Client: The target is a BspA family leucine-rich repeat surface protein from Campylobacter.
Target sequence: SGCKFFNEDIETWDVSHVVDMAWMFYNCTSFNQPLGDWDVSGVENMDSMFEHCTFFNQDLSSWDVSKVENMERMFSGCENFNQPLGGWDVSSVKNMKGMFDNCKTFNQDISGWDVSSVKNMGAMFAGCKNFNQDLSSWNVSNVESMFSMFKGCTSFNQPLNDWDVSRARYMSWMFLGCKTFNQDISSWDVRNVEYMEDMFENCPIDNSNKPSQEQSSIKRNKL
Starting binder, a 64-residue minibinder: MSIPELFEEYEKLLNELEKRGDEMARHYKAVYRLADDLYRRGQHLKQVKKIAKKVIEIMKERLK

The predicted pose of the binder on its target:
Amino acid sequence: SGCKFFNEDIETWDVSHVVDMAWMFYNCTSFNQPLGDWDVSGVENMDSMFEHCTFFNQDLSSWDVSKVENMERMFSGCENFNQPLGGWDVSSVKNMKGMFDNCKTFNQDISGWDVSSVKNMGAMFAGCKNFNQDLSSWNVSNVESMFSMFKGCTSFNQPLNDWDVSRARYMSWMFLGCKTFNQDISSWDVRNVEYMEDMFENCPIDNSNKPSQEQSSIKRNKL
Amino acid sequence: MSIPELFEEYEKLLNELEKRGDEMARHYKAVYRLADDLYRRGQHLKQVKKIAKKVIEIMKERLK
């Protein structure tokens, strides 16, 4: 790729004063340098930081990400990324759209994350073929968009019945291609969902496990 | 070339890539911002100079 100008010395750089790391390693397809010692505690924006770093698989568990508000597409296209992130304090993050999109090997325990500030989880795990972690404890009550969230998560089959999805408006393609998913989510309050196109296409979920359909939730006929 | 002179050339090339809508422009802009910050703090100056020269070379190739 076009990022060969980053050499072994970059891990020793003092980045402790940096606030914005958006796009820093965007499309650096061969990048795989150990950044665990970087002091990122002042960073607020990691939008697309490692997007399309196809070979990237370095341990970032020591990072203090407690001030980060935006992790949109942070690891999108990191096809080999599978490092522990469960210790991250993500309580300030508002946007996780596409965060692990196409992270084909990713399957790390993030059940302990405080995601209560997140508003957008669209495509968060899209294409995460190996992902099968228990997210039942997540507080998703502020999430407005879940479109494609588990699209193509062929291994995902974890209980989600306790999720409060009453604020969600977008659920199109949420479980499209989830080849093993069959959990009871009939209790979900989807009355505010406006878009549910192909939510369960190519998904083996039993009809009795699907949410009740409410007429006020579906507006697609007016397009 | 001095680092300020390299940064001046870097900015010119970056502006041209942005005019073309080149997808890598945001990445080179992020690299520039980090390099400039390190320069202002007097940190890693040999590496800042090397990176600036290298990215300038890459941007010139993309603009051909």
């Amino acid at each position: 790729s076009g990022c060969k100008f980053f050499n072994e010395d970059i891990e020793t750089w003092d980045v402790s004063h940096v606030v914005d790391m958006a796009w820093m390693f965007y499309n650096c397809t061969s990048f795989n340098q150990p950044l665990g010692d970087w002091d990122v505690s002042g960073v607020e924006n990691m939008d697309s930081m490692f997007e399309h770093c196809t070979f990237f698989n370095q341990d970032l568990s020591s990072w203090d990400v407690s001030k980060v508000e935006n992790m949109e597409r942070m690891f999108s296209g990191c096809e080999n990324f599978n490092q522990p992130l469960g210790g991250w304090d993500v309580s300030s993050v508002k946007n996780m759209k596409g965060m692990f999109d196409n992270c084909k090997t990713f399957n790390q325990d993030i059940s302990g994350w405080d995601v209560s500030s997140v508003k957008n989880m669209g495509a968060m795990f899209a294409g995460c073929k190996n992902f099968n972690q228990d997210l039942s404890s997540w507080n998703v009550s502020n999430v407005e968009s879940m479109f494609s969230m588990f699209k193509g998560c062929t291994s995902f089959n974890q209980p989600l019945n306790d999720w409060d999805v009453s604020r969600a408006r977008y659920m199109s393609w949420m479980f499209l291609g989830c080849k093993t998913f069959n959990q009871d989510i009939s209790s979900w309050d989807v009355r505010n969902v406006e878009y549910m196109e192909d939510m369960f296409e190519n998904c083996p979920i039993d009809n009795s496990n699907k949410p009740s359909q409410e007429q006020s939730s579906i507006k697609r006929n007016k397009l | 070339m001095s680092i300020p002179e390299l940064f001046e050339e870097y900015e010119k090339l970056l502006n041209e890539l942005e005019k073309r809508g080149d997808e890598m422009a945001r990445h080179y802009k992020a690299v520039y911002r980090l390099a400039d910050d390190l320069y202002r703090r007097g940190q890693h100056l040999k590496q800042v100079k090397k990176i600036a020269k290298k990215v300038i070379e890459i941007m010139k190739e993309r603009l051909k």
Structures and outcomes here are all computed: they reflect how good the interface is predicted to be, and no experiment stands behind them. The first step is H27L, in the binder's helix 2. What does it do?

Consultant: The predicted effect is negative, so the starting design remains the baseline. In it, the binder's His27 packs against the target's Cys3, Phe5, Phe6 and Tyr26, and its side chain hydrogen-bonds to the backbone of Trp23 and Met24. Leu27 keeps Phe5 and picks up Phe25 and Cys28, but both hydrogen bonds go. A likely reason is that leucine's side chain is purely nonpolar and cannot replace them.

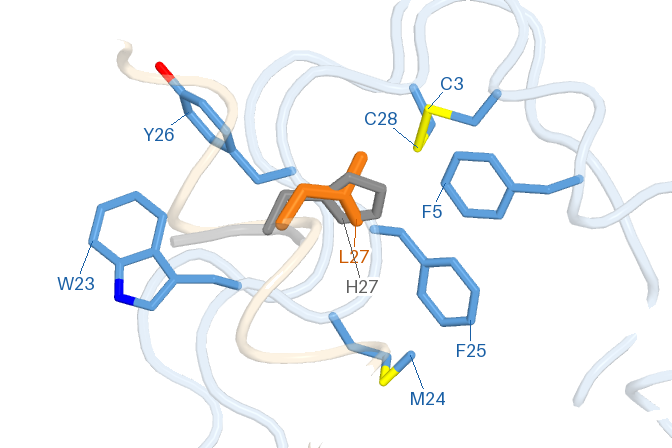
The H27L change, with the old side chain in gray, the new one in orange and target residues including Cys3, Phe5, Trp23 and Met24 in blue. In every panel, a dashed line is a polar contact in that particular model; the text counts only contacts that most of the models share.

Client: On the same baseline, what about E23L, in the loop before helix 2?

Consultant: Predicted binding is about the same, and the change is not carried forward. The binder's Glu23 only grazes the target's Tyr26 and Asn27, while Leu23 only grazes Tyr26. With so little contact either way, this position probably has little to lose or gain from the swap.

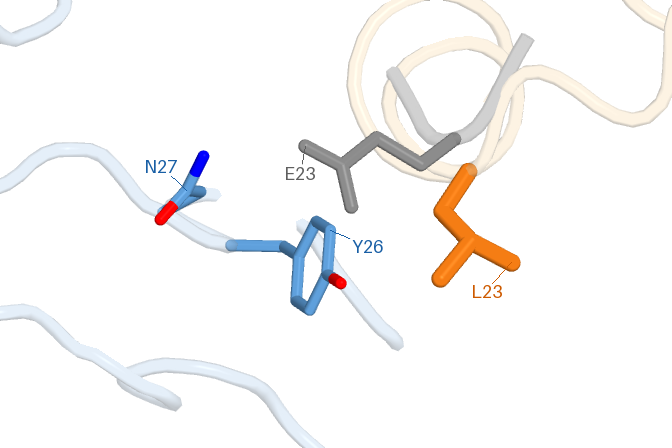
The E23L change beside the target's Tyr26 and Asn27.

Client: Next is A30L, in the middle of helix 2.

Consultant: This change is expected to reduce affinity severely, and the baseline stands. Ala30 is a small binder residue packed against the target's Met24. With leucine there, the model no longer places the binder with confidence, so there are no new contacts to compare. The inference is one of size: leucine is much bulkier than alanine, and there may be no room for it where the helix lies against the target.

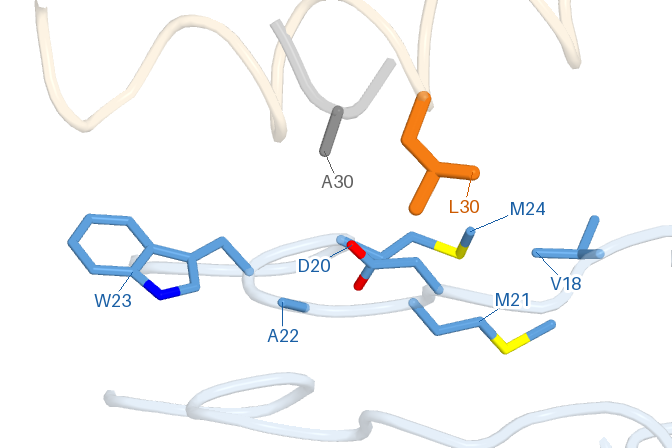
The A30L change, with target residues including Met21, Trp23 and Met24.

Client: What happens with H44Y, in the loop between helices 2 and 3?

Consultant: Predicted binding is stronger, and H44Y joins the baseline. His44 packs on the target's Trp13 and hydrogen-bonds to the backbone of Asp14; Tyr44 does both as well. Elsewhere, the binder's Ala30 gains contact with Trp23, while His27 loses Phe6. Tyrosine's larger aromatic ring may cover more of Trp13, but the contacts themselves change too little to prove it.

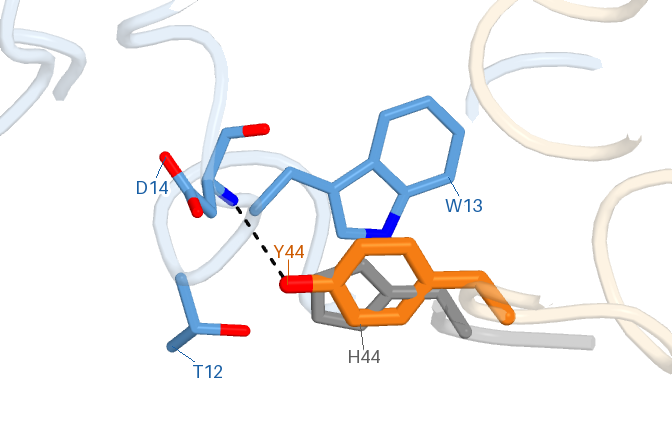
The H44Y change, with the target's Thr12, Trp13 and Asp14.

Client: Now two changes together: Q43H in that loop and I58F in helix 3.

Consultant: The pair is predicted to weaken binding, so neither is kept. Gln43 has only a light touch on the target's Asp14 and His17, and His43 has an equally light one on Asp14. At 58, isoleucine and phenylalanine both pack on the target's Phe5. These contacts don't explain the loss, and the step can't say which change is responsible.

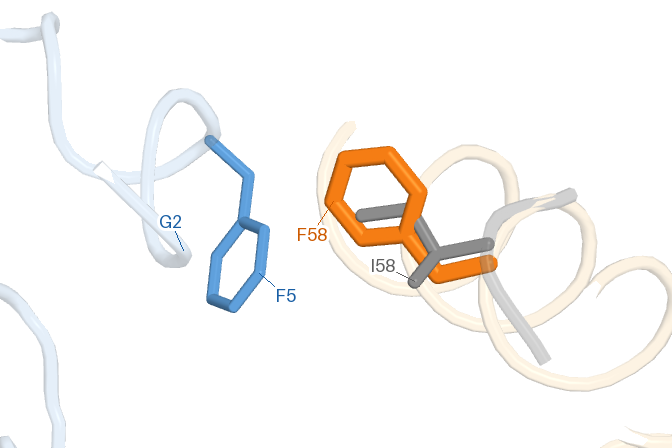
The I58F change near the target's Gly2 and Phe5.

Client: And D37T in helix 2 together with Y44A in the loop?

Consultant: The predicted effect is negative, and the baseline keeps Asp37 and Tyr44. Asp37 hydrogen-bonds to the target's His17; Thr37 merely brushes His17 and Val18. Tyr44 has its packing on Trp13 and its bond to the Asp14 backbone, whereas Ala44 has no lasting contact at all. New contacts from His27 to Phe6 and from Gln43 to Asp14 don't make up for this. Alanine has no ring to set against Trp13, which probably contributes, though the two changes were not separated.

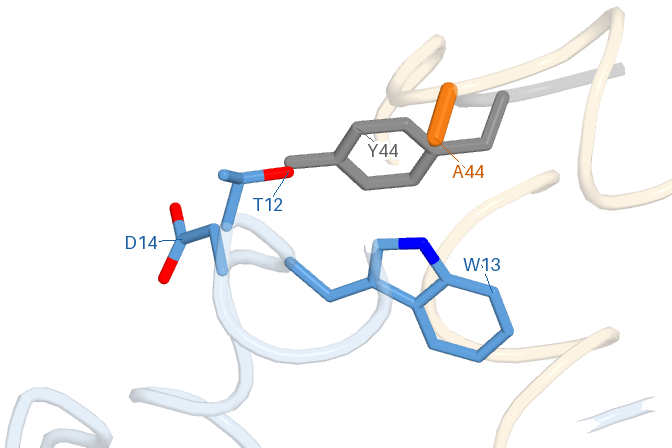
The Y44A change, with the target's Thr12, Trp13 and Asp14.

Client: What about replacing two arginines in helix 2, with R26E and R41L?

Consultant: Predicted binding is far weaker, and both arginines stay. Arg26 packs on the target's Trp23, though it also lies near a like charge, Arg73. Arg41 packs on His17 and hydrogen-bonds to it. With both replaced, the binder has no reliable predicted placement. Removing the like charge near Arg73 evidently doesn't rescue the pair. Losing two long side chains that hold target contacts may be the cause, but how much each matters is unknown.

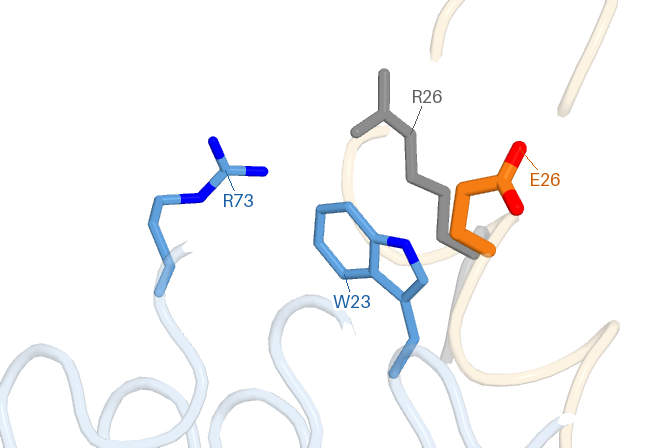
The R26E change, with the target's Trp23 and Arg73.

Client: Then E23R in the loop with L34I in helix 2?

Consultant: This pair is expected to reduce affinity, so it is dropped. Arg23 grazes Tyr26, much as Glu23 does. Ile34 keeps Leu34's packing on the target's Trp13 and Met24 and adds Val18. Arg33 also gains contact with Asp20, and Tyr44 with Asp14. On paper the interface grows, yet the prediction falls; the contacts leave that unexplained.

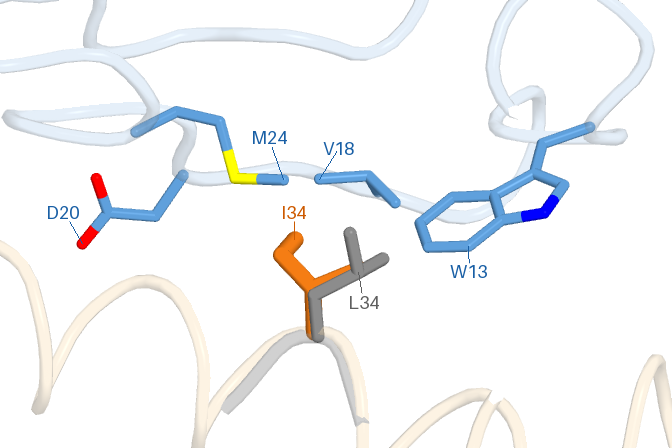
The L34I change, with the target's Trp13, Val18, Asp20 and Met24.

Client: Does K50R, in helix 3, alter anything?

Consultant: Hardly: predicted binding is level with the baseline, which is left as it was. Lys50 has no steady target contact in this model, while Arg50 forms a salt bridge with the target's Glu8, and His27 gains Phe6. One reading is that swapping one positive charge for another near Glu8 makes little net difference.

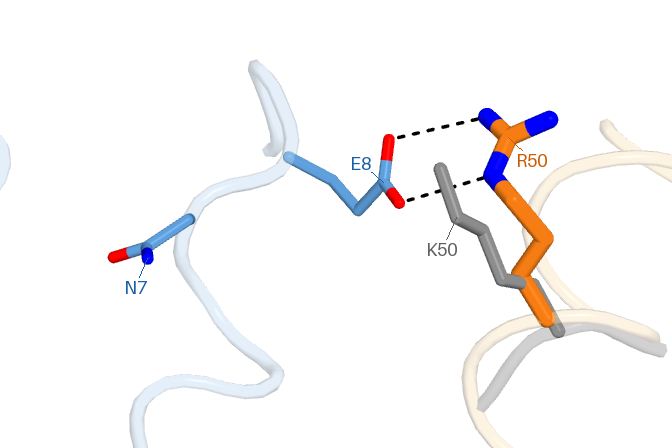
The K50R change near the target's Asn7 and Glu8.

Client: Consider R41Q in helix 2 combined with Q47R in helix 3.

Consultant: The predicted effect is strongly negative, and neither change is kept. Gln41 still packs on the target's His17 but loses Arg41's hydrogen bond to it. Arg47 packs on Trp13, which Gln47 only skims, and Tyr44 gains a bond to the Thr12 backbone. Meanwhile His27 loses Phe5. Glutamine is shorter than arginine and uncharged, which may hurt at 41, but the pair cannot be untangled.

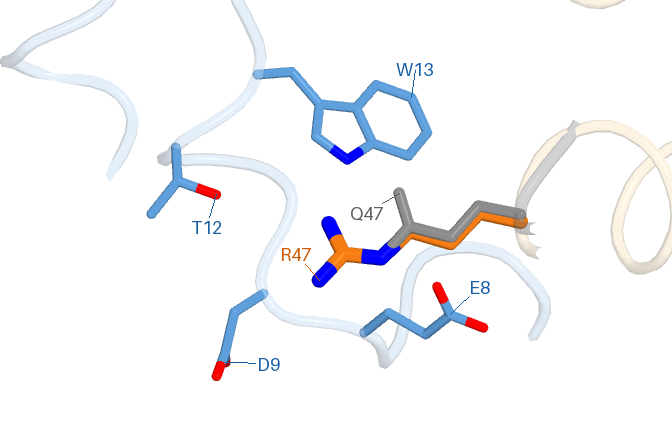
The Q47R change, with target residues including Glu8, Asp9 and Trp13.

Client: What do L34M and D37Y do together, both in helix 2?

Consultant: Predicted binding is stronger, and both enter the baseline alongside Tyr44. Leu34 packs on the target's Trp13 and Met24; Met34 keeps those and adds Val15, Val18 and Met21. Asp37 has one hydrogen bond to His17, whereas Tyr37's side chain bonds to the backbone of Asp14 and His17 and packs on Val15, His17 and Val18. Tyr44 also gains a bond to the Thr12 backbone. Larger, less polar side chains probably suit this largely nonpolar patch, but credit belongs to the pair.

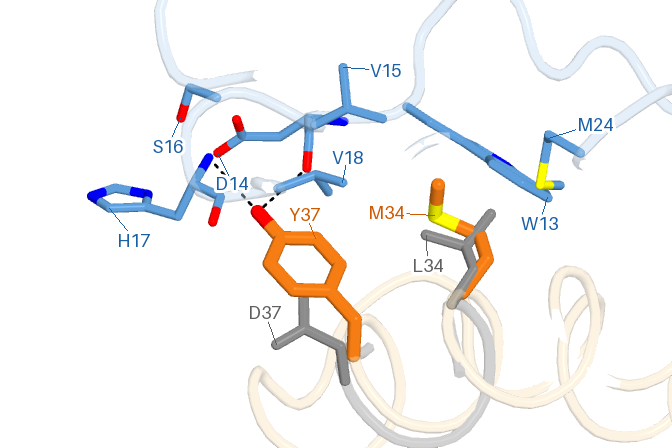
The L34M and D37Y changes, with target residues including Trp13, Val15, His17 and Val18.

Client: With that baseline, what of H27W in helix 2 and Q43K in the loop?

Consultant: Predicted binding is weaker, and His27 and Gln43 remain. Trp27 touches more of the target than His27, adding Gly2, Phe6 and Cys28, but it keeps only the bond to the Met24 backbone and loses the one to Trp23. Lys43 forms a salt bridge with Asp14. Arg33 gains bonds to the backbone of Asp20 and Ala22, and Ile51 gains Phe5, while Gln47 loses Glu8 and Ile58 loses Phe5. Tryptophan's bulk may fit poorly in histidine's place, though Lys43 could share the blame.

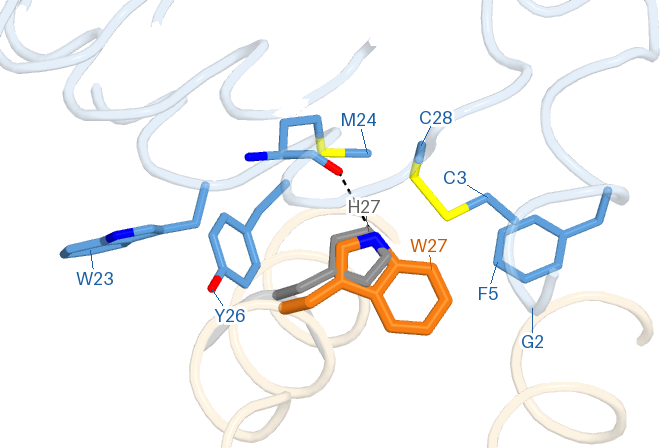
The H27W change, with target residues including Cys3, Phe5, Trp23 and Tyr26.

Client: How does A35L, also in helix 2, fare?

Consultant: No real difference is predicted, and the baseline keeps Ala35. Neither alanine nor leucine has a steady target contact here. Ile51 gains Phe5 and Gln47 loses Glu8, small shifts at other positions. A side chain that doesn't reach the target would be expected to matter little to binding.

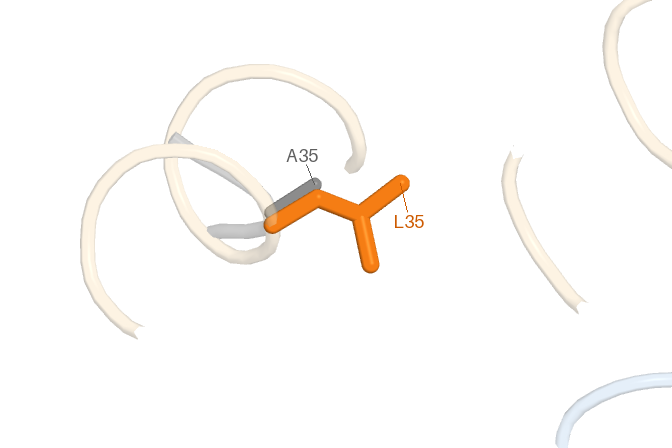
The A35L change, with no target residue close enough to be drawn.

Client: Now Y44H in the loop, which restores the starting residue, together with I58E in helix 3.

Consultant: The pair is expected to enhance affinity, and both changes join the baseline. His44 still packs on the target's Trp13 but lacks Tyr44's bond to the Thr12 backbone. Glu58 still packs on Phe5, as Ile58 does. Nearby, Gln43 now packs on Asp14 and hydrogen-bonds to its backbone, and Gln47 packs on Trp13 while losing Glu8. Those firmer loop contacts may help, but neither change can be credited alone.

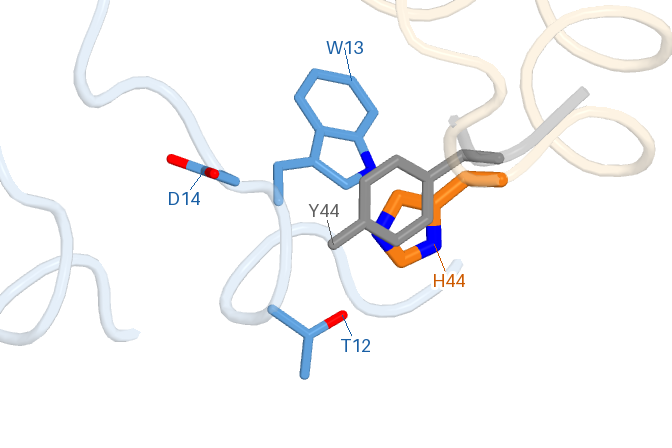
The Y44H change, with the target's Thr12, Trp13 and Asp14.

Client: And Q43E, in the same loop?

Consultant: Predicted binding is essentially unchanged, so Gln43 stays. Glu43 gives up Gln43's packing on the target's Asp14 and the bond to its backbone, and it puts a like charge close by. That would be expected to cost something, yet no clear penalty appears, and the contacts don't say why.

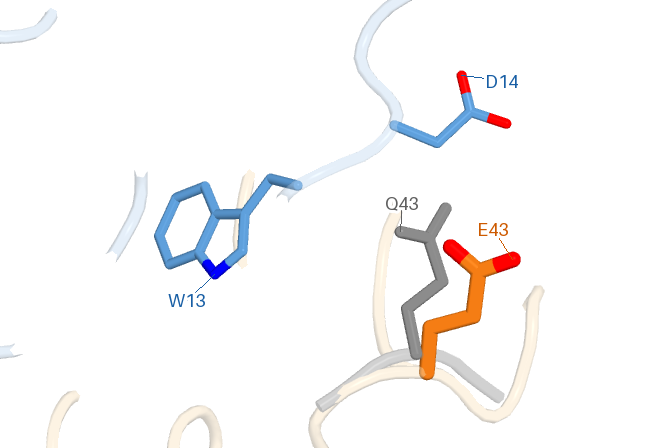
The Q43E change, with the target's Trp13 and Asp14.

Client: Where does that leave the design?

Consultant: The best design is the baseline from the Y44H and I58E step. It differs from the start by L34M, D37Y and I58E, with His44 back in place, and its predicted binding is far stronger than the start's.
Final binder sequence: MSIPELFEEYEKLLNELEKRGDEMARHYKAVYRMADYLYRRGQHLKQVKKIAKKVIEEMKERLK

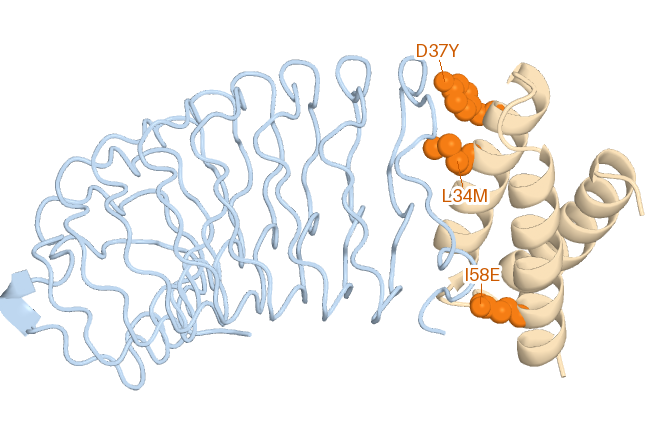
The whole final complex, with the target in pale blue, the binder in pale orange and the side chains that differ from the start as orange spheres.

Client: So what does this target want from a binder?

Consultant: The predictions favor a helix 2 that lies along the target's nonpolar, aromatic loops, with helix 3 adding contacts to Phe5 and Trp13.

At 27, keep histidine, which combines packing with hydrogen bonds to the backbone of Trp23 and Met24; leucine does worse alone, and tryptophan does worse alongside Q43K. At 30, stay small, since leucine is severely unfavorable. At 34 and 37, methionine and tyrosine are favored as a pair over the Trp13, Val15 and Val18 patch. Arginine looks worth keeping at 26 and 41, though every test there involved two changes.

At 44, an aromatic side chain over Trp13 is the safer choice. Tyrosine beats histidine in the starting design, histidine returns in a favorable pair, and alanine appears only in an unfavorable one. At 58, glutamate is in the best design and phenylalanine in a weaker pair, so the preference there is tentative.

Positions 23, 35 and 50 tolerate the single changes tried, E23L, A35L and K50R, so they offer little predicted gain. Above all, avoid bulk at 30 and the loss of His27's hydrogen bonds, and don't count contacts alone: several changes add them and are still predicted to bind more weakly.